Scientist: The surface this nanobody covers is a helical stretch and a nearby N-terminal strand of a bacterial DUF4258 domain-containing protein. Numbering runs sequentially along each chain, with no antibody scheme.

The target is: MIEYEFSEHAYDMLRERNIQEAWVELALEDPEKKQPKDDGMLHYIRSIEQHGGRYLRVVVNPDARPQRIVTVFFDRRVRRPQ

The starting binder is: QVQLQESGGGLVQAGGSLRLSCVASGRDSSIYRVVWFRQAPGKERKFVAAIVGDSTAYAESVKGRFTISRDNAKNTVHLQMNSLKPEDTAVYYCHSSDGEYRERYWGKGTQVTVSS

The two are predicted to dock like this:
Amino acid sequence: MIEYEFSEHAYDMLRERNIQEAWVELALEDPEKKQPKDDGMLHYIRSIEQHGGRYLRVVVNPDARPQRIVTVFFDRRVRRPQ
Amino acid sequence: QVQLQESGGGLVQAGGSLRLSCVASGRDSSIYRVVWFRQAPGKERKFVAAIVGDSTAYAESVKGRFTISRDNAKNTVHLQMNSLKPEDTAVYYCHSSDGEYRERYWGKGTQVTVSS
């Protein structure tokens, strides 16, 4: 079980972008895609049926303890995997 | 200091129902964020359902059959499990955290066994 914490920026993005915390939990625990990036961050991508099937991207610093959620947003460039 | 106690597990026939409870106790205990996980023998712990504030989310395998809810007066989160299948057999754990204080707590688990 991986432990996570939100950065202050990530909490601000939840409020600003009207993202529900349970959707972040879903993305972290049942992702459709998990992408390591060159900057050392790990991106979790999950469609949110309660929000029109839009794709939520959760950006995590996996080297922090607990792991740190850096930012969250709906990514309009993501298409459903084939 | 903070303790989580799961209850409501047991043996039930396929198609039946069970209601799990996760009661938080202790000073400054919180049920703002509660997640249910389950672990079948020999498998990794898997997400089942979450309630965070007023929002809920469910794993695809339980959607439409399980309902998570909060009773603030009793400091309790429930997982209503309907239309149970043998695949739902597992130890169910609740996990609680307070986002501002980042305190994280686990229950000891409750066994759910669904017979065919």

Colleague: All the structures and binding effects are computed, not measured, and may be mistaken.

Scientist: Binder Val52, in the CDR2 loop, rests against target Glu21 and Ala22. Is binding lost with Val52 to Thr?

Colleague: Yes, predicted binding declines sharply, and no reliable pose emerges. Perhaps a hydroxyl replacing a methyl finds no partner within reach.

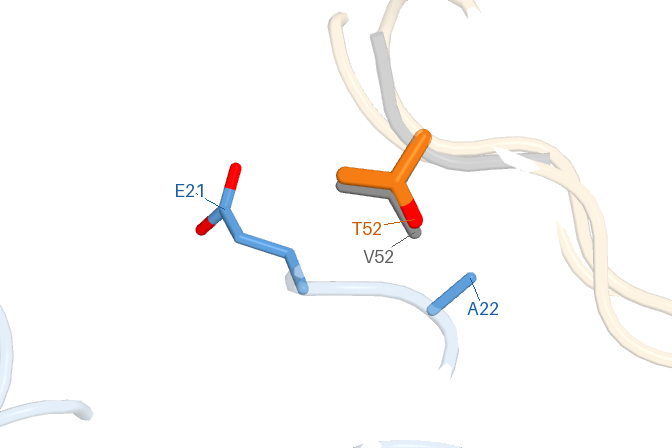
Val52 to Thr is overlaid on the earlier pose, with the old side chain gray, the new orange, and target Glu21 and Ala22 blue. Only one of the repeated predictions is pictured each time, with dashes for its possible hydrogen bonds; some don't hold up in repeat predictions, and the text doesn't count them.

Scientist: Ala50, also in CDR2, touches target Glu25. Does the Ala50 to Asn variant outperform the starting design?

Colleague: No, it is predicted to underperform badly. Its placement is uncertain, but Asn may be too bulky here.

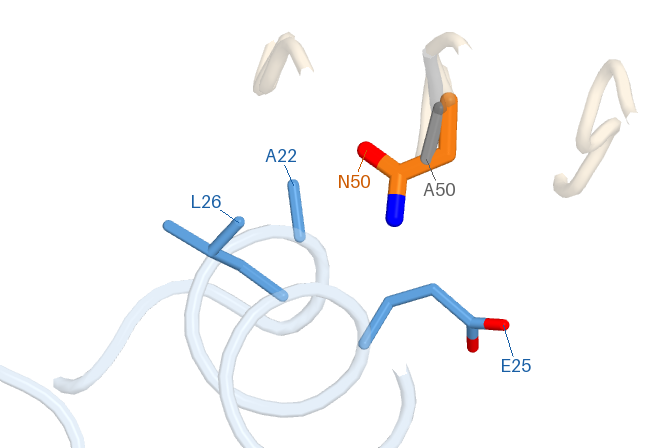
Ala50 to Asn is overlaid on the earlier pose beside target Ala22, Glu25 and Leu26.

Scientist: Val35 in CDR1 also lies against target Glu25. Could Val35 to Lys weaken the interaction?

Colleague: Unlikely; it is predicted to strengthen it greatly, and this becomes the current lead. Lys35 forms salt bridges with target Glu25 and Glu29. These acids sit one helical turn apart, which probably lets one long, positive side chain serve both.

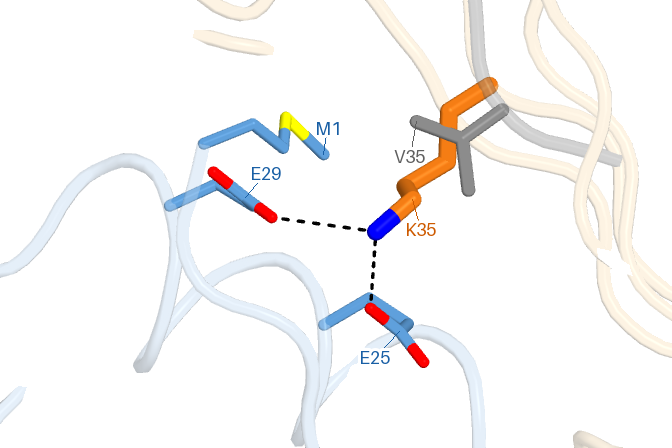
Val35 to Lys appears with target Met1, Glu25 and Glu29.

Scientist: The backbone of CDR2 Thr56 hydrogen-bonds to target Gln50. What does Thr56 to Ser do to affinity?

Colleague: It leaves predicted affinity about the same, so Thr stays. The bond persists, as suits a backbone contact, and binder Arg104 now touches target Pro66 without evident benefit.

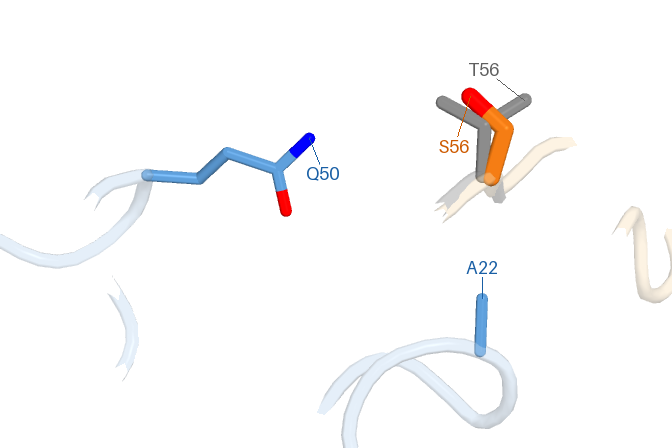
Thr56 to Ser appears with target Ala22 and Gln50.

Scientist: Tyr32 in CDR1 hydrogen-bonds to target Glu21. Is Tyr32 to Asn likely to make the binder stickier?

Colleague: No, it is modelled as less sticky. Asn32 makes no lasting target contact, though the cost could come from losing the aromatic ring as much as the bond.

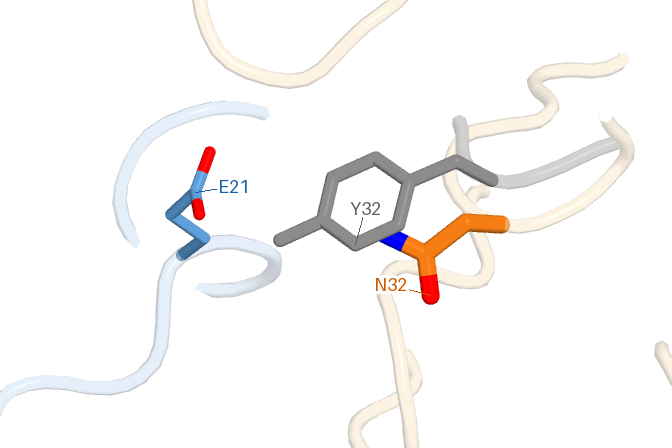
Tyr32 to Asn appears with target Glu21.

Scientist: Arg104 in CDR3 packs and forms a salt bridge with target Glu3, and hydrogen-bonds to the backbone of target Tyr4. With Arg104 to Phe, is binding predicted to drop?

Colleague: No, it's predicted to rise, and Phe104 joins Lys35 in the current lead. The ring lies against target Glu3 and Pro66, suggesting that broad packing is worth more here than the polar bonds. Binder Arg45, Ala50 and His95 also gain contact with target Met1, Glu25 and Glu3, respectively.

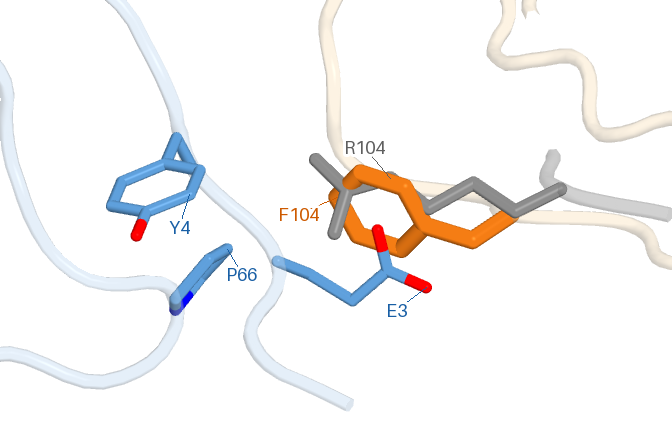
Arg104 to Phe appears with target Glu3, Tyr4 and Pro66.

Scientist: In CDR2, Thr56 now only grazes target Ala22, Trp23 and Gln50, and Tyr58 brushes target Leu26. Is binding lost with Thr56 to Val plus Tyr58 to Lys?

Colleague: No, predicted binding is preserved, and the lead stands. Both new residues remain on the fringe, which may explain the tolerance, although binder Ala50 loses touch with target Glu25.

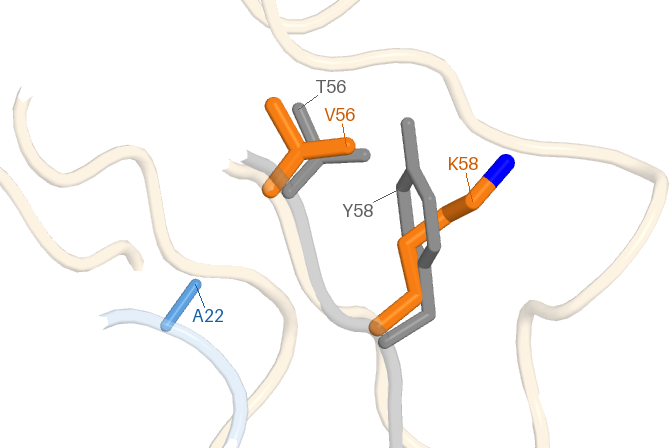
Thr56 to Val and Tyr58 to Lys appear with target Ala22.

Scientist: Back at binder Val52, against target Glu21 and Ala22, does Val52 to Ile outperform the current lead?

Colleague: No, computed binding is on par, so Val stays. Ile keeps the same packing. Binder Tyr32 loses its bond to target Glu21, and binder Arg33 and Lys35 lose salt bridges to target Glu25 and Glu29, respectively. The contacts don't explain why that costs so little.

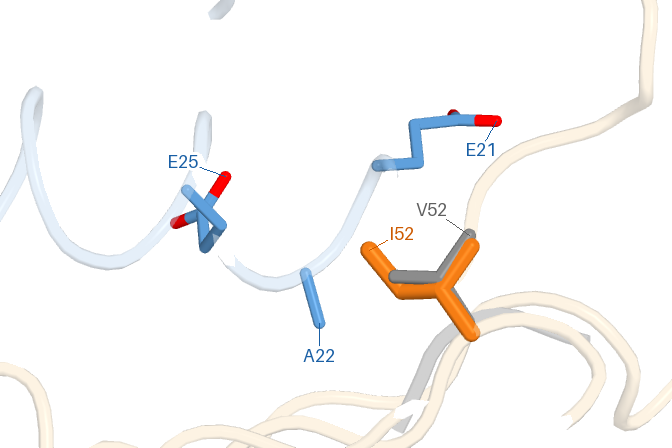
Val52 to Ile appears with target Glu21, Ala22 and Glu25.

Scientist: Binder Tyr32 bonds to target Glu21, while CDR3 Arg102 pairs with target Glu5 but sits near the target's positive Arg68. Could Tyr32 to Asp with Arg102 to Ile weaken the interaction?

Colleague: Yes, it is expected to weaken it greatly. Neither new residue holds a target contact. Losing the salt bridge and bringing an acid toward an acidic surface may both hurt, but their shares can't be separated.

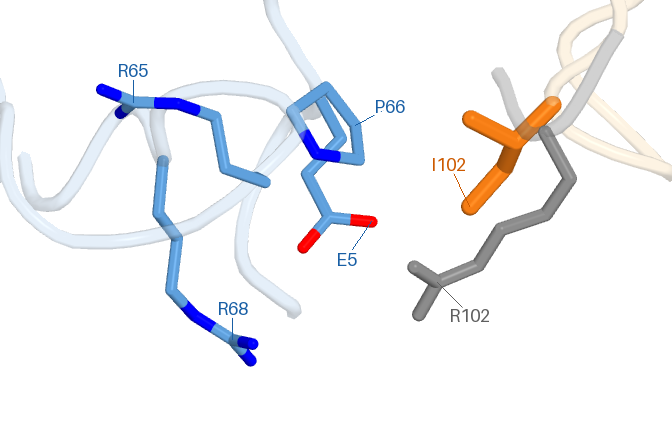
Arg102 to Ile appears with target Glu5, Arg65, Pro66 and Arg68.

Scientist: Binder Phe104 covers target Glu3 and Pro66. What does Phe104 to Gln do to affinity?

Colleague: It reduces predicted affinity steeply. Gln retains Glu3 but misses Pro66, and binder Arg45, Ala50 and His95 each lose a contact. A flexible polar chain seems a poor substitute for the ring.

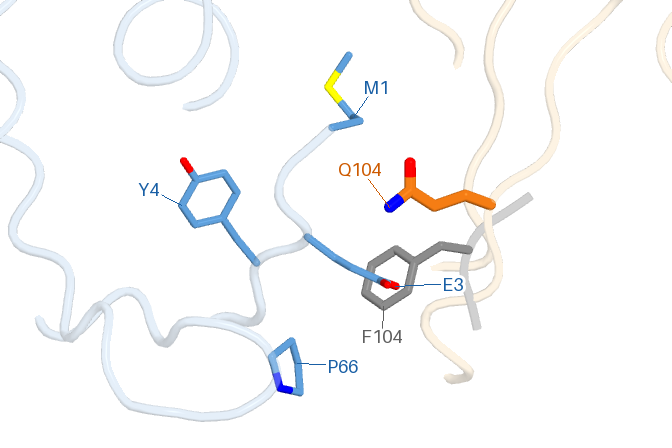
Phe104 to Gln appears with target Met1, Glu3, Tyr4 and Pro66.

Scientist: Binder Val52 meets target Glu21 and Ala22, whereas CDR3 Tyr101 has no consistent partner. Is Val52 to His with Tyr101 to Leu likely to be stickier?

Colleague: No, predicted binding is about unchanged, and neither mutation is kept. His52 retains valine's contacts, adds target Phe6 and hydrogen-bonds to target Glu25, while Leu101 stays unengaged. Binder Arg33 gains contacts with target Tyr4, Phe6 and Glu25 but loses its salt bridge to Glu21, so gains and losses may cancel.

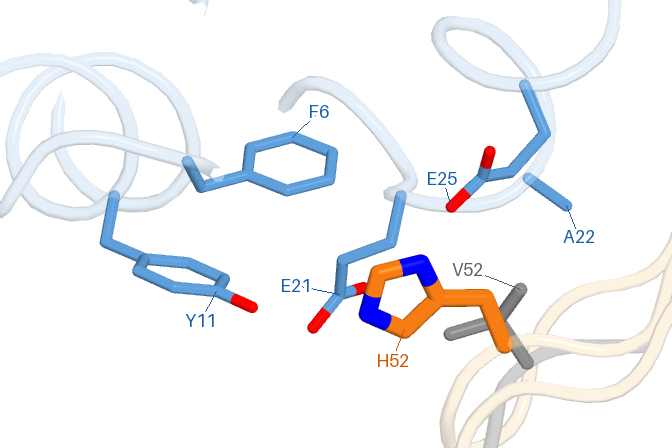
Val52 to His appears with target Phe6, Tyr11, Glu21, Ala22 and Glu25.

Scientist: Ala57 in CDR2 nestles against target Ala22 and Leu26. Assume Ala57 to Gln is introduced. Is binding predicted to drop?

Colleague: Yes, it's predicted to drop a long way. There is no dependable pose to inspect, but a long polar chain plausibly fits badly against these nonpolar residues.

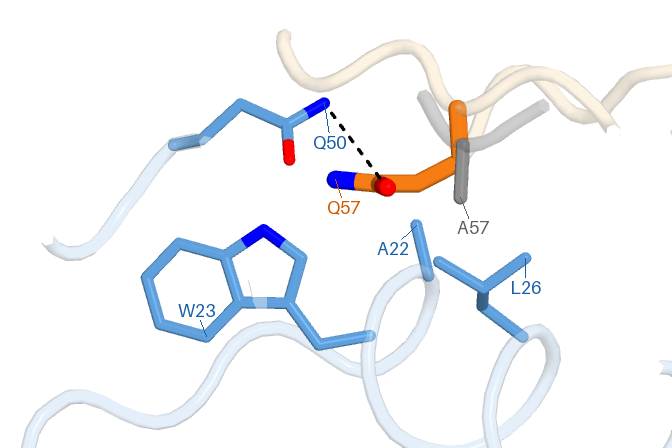
Ala57 to Gln is overlaid on the earlier pose beside target Ala22, Trp23, Leu26 and Gln50.

Scientist: Binder Tyr32 still bonds to target Glu21, and binder Tyr101 remains unengaged. Is binding lost with Tyr32 to Phe plus Tyr101 to Phe?

Colleague: No, predicted binding improves, and both mutations enter the current lead. Phe32 has no stable target contact, while Phe101 settles against target Glu5, Phe6 and Tyr11. Binder Arg33 and Arg102 lose salt bridges to target Glu25 and Glu5, though Arg102 also escapes target Arg68. The new aromatic packing may outweigh the losses, but neither mutation can be credited alone.

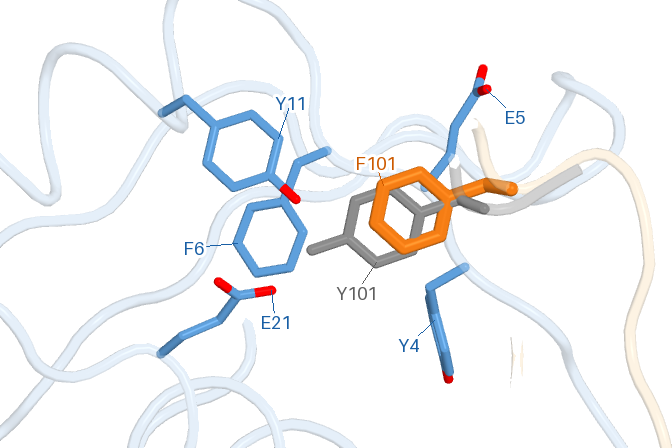
Tyr101 to Phe appears with target Glu5, Phe6 and Tyr11.

Scientist: Binder Lys35 bridges target Glu25 and Glu29. Does the reversal, Lys35 to Val, outperform the current lead?

Colleague: No, it is predicted to fall far short. Val touches Glu25 but can form neither salt bridge, and binder Arg33 trades target Tyr11 and Glu21 for Glu25. The charge at 35 appears to remain important.

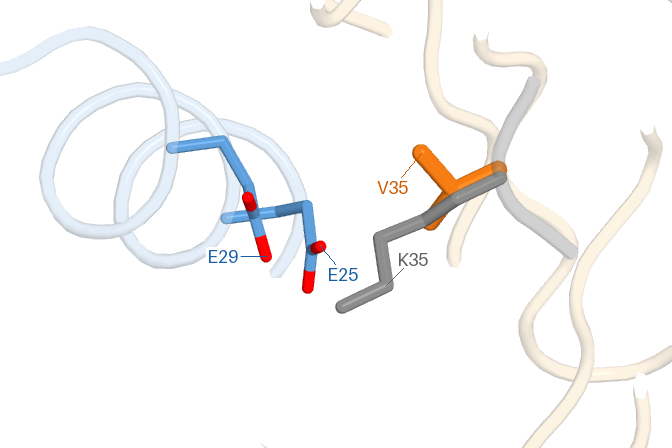
Lys35 to Val appears with target Glu25 and Glu29.

Scientist: Could Lys35 to Gly, facing those same target acids, weaken the interaction?

Colleague: Yes, modelled binding is far weaker. Gly35 makes no sustained contact, and binder His95 lets go of target Glu3. Binder Arg102 regains its salt bridge to target Glu5, apparently too little to replace the lysine.

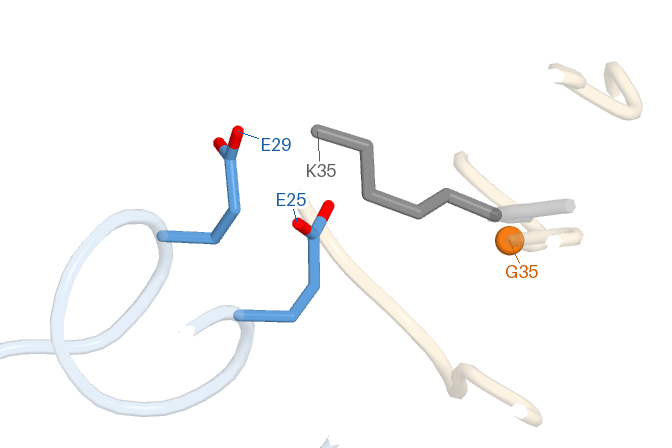
Lys35 to Gly appears with target Glu25 and Glu29.

Scientist: With binder Phe104 lying on target Glu3 and Pro66, what does Phe104 to Val do to affinity?

Colleague: It greatly reduces computed affinity. Val reaches only Glu3, and binder Phe101 loses target Phe6 and Tyr11. Being nonpolar seems insufficient without the ring's size and shape.

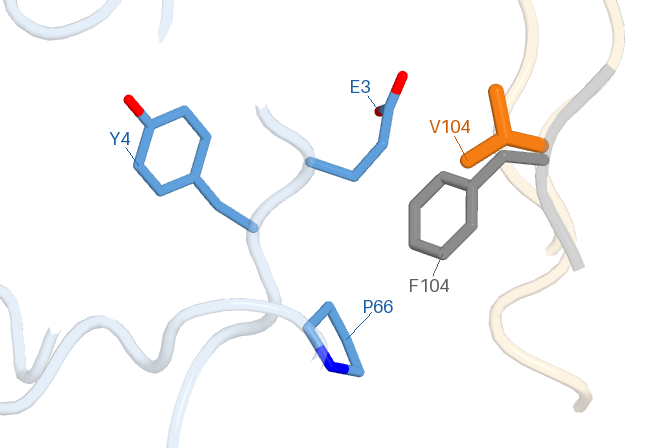
Phe104 to Val appears with target Glu3, Tyr4 and Pro66.

Scientist: In CDR3, Glu100 skims target Glu5, and Phe101 contacts target Glu5, Phe6 and Tyr11. Is Glu100 to Ser with Phe101 to Arg likely to be stickier?

Colleague: No, it is predicted to be less sticky. Yet Arg101 still touches Glu5 and Phe6, hydrogen-bonds to Tyr11 and forms salt bridges with target Glu21 and Glu25. The contacts don't explain the decline; stripping water from those charges may be costly, or Ser100 may contribute.

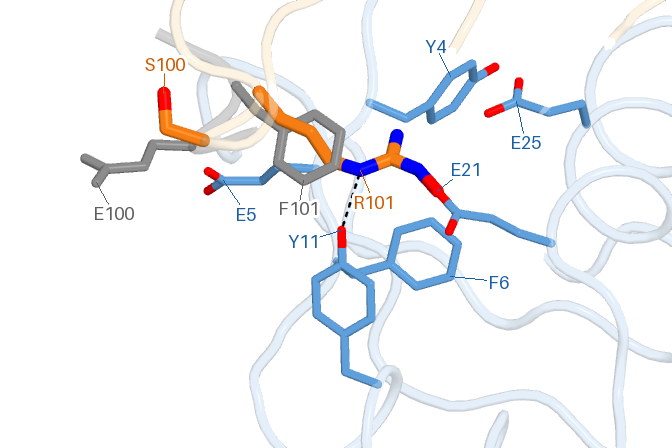
Phe101 to Arg and Glu100 to Ser appear with target Glu5, Phe6, Tyr11, Glu21 and Glu25.

Scientist: Arg33 in CDR1 hydrogen-bonds to target Tyr11 and pairs with target Glu21, while binder Phe104 covers target Glu3 and Pro66. With Arg33 to Tyr and Phe104 to Arg, is binding predicted to drop?

Colleague: Yes, the predicted drop is large. The binder adopts a different pose, with Tyr33 bonding to target Asp39 and Arg104 near the like-charged target Arg77. Removing two anchors together may unseat it.

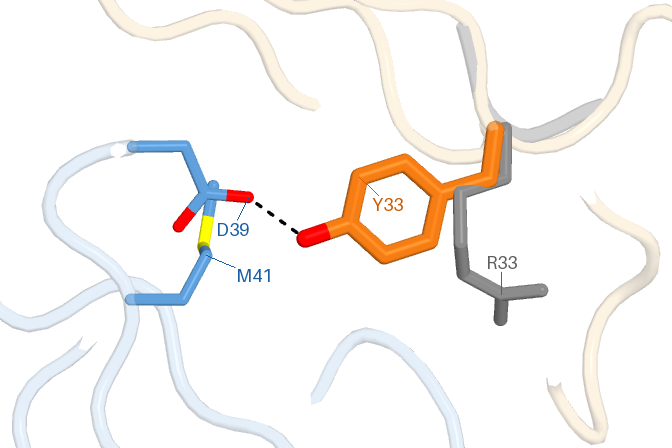
Arg33 to Tyr appears with target Asp39 and Met41, with the old binder overlaid on the new pose.

Scientist: Binder Val52 still sits against target Glu21 and Ala22. Is binding lost with Val52 to Tyr?

Colleague: Yes, predicted binding declines severely. Tyr touches Glu21 and hydrogen-bonds to target Glu25 but gives up Ala22. Val, Ile and His all keep that contact, so a close fit there may matter more than an added bond.

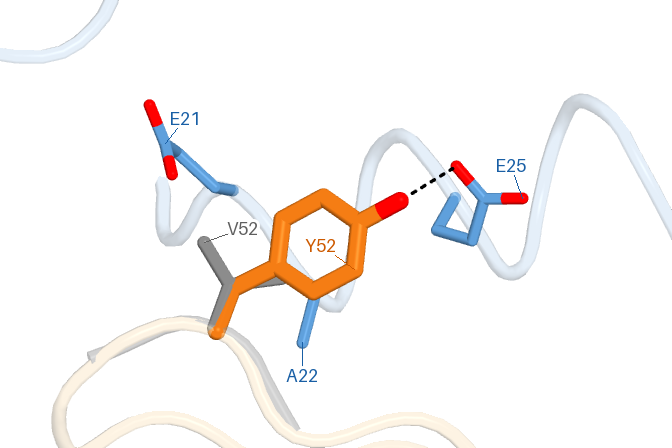
Val52 to Tyr appears with target Glu21, Ala22 and Glu25.

Scientist: Which design comes out best overall?

Colleague: The one carrying Tyr32 to Phe, Val35 to Lys, Tyr101 to Phe and Arg104 to Phe. It is predicted to bind far better than the start, with a confidently modelled interface.

Its sequence is: QVQLQESGGGLVQAGGSLRLSCVASGRDSSIFRVKWFRQAPGKERKFVAAIVGDSTAYAESVKGRFTISRDNAKNTVHLQMNSLKPEDTAVYYCHSSDGEFREFYWGKGTQVTVSS

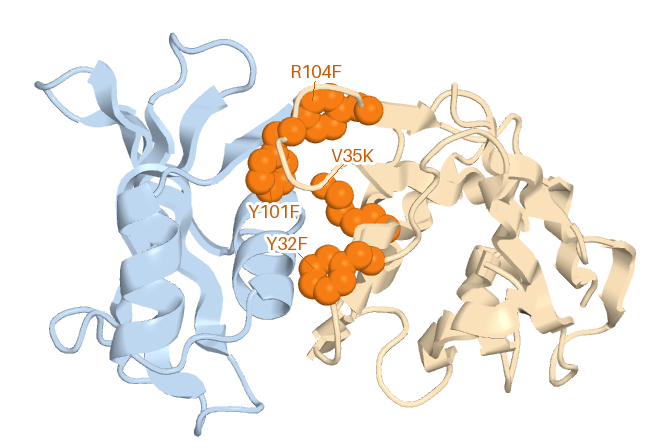
The final complex shows the target in pale blue and the binder in pale orange, with side chains changed from the start as orange spheres.

Scientist: So what does this target want from a binder?

Colleague: The predictions favor well-placed positive charge against its acidic helix, with binder Lys35 bridging target Glu25 and Glu29, and binder Arg33 pairing with target Glu21. They also favor aromatic packing along the strand: binder Phe104 on target Glu3 and Pro66, and probably Phe101, which arrives together with Phe32, on target Glu5, Phe6 and Tyr11. The binder's framework Phe37, Phe47 and Trp106 complete the cover over target Met1, Leu26 and Glu29.

In CDR2, they favor small alanines at 50 and 57 and a residue like Val or Ile at 52, while 56 and 58 appear more forgiving. They argue against larger polar residues at 50 or 57, Thr or Tyr at 52, small polar residues at 32, and giving up Lys35 or Phe104. Even on this acidic surface, extra salt bridges don't guarantee stronger predicted binding.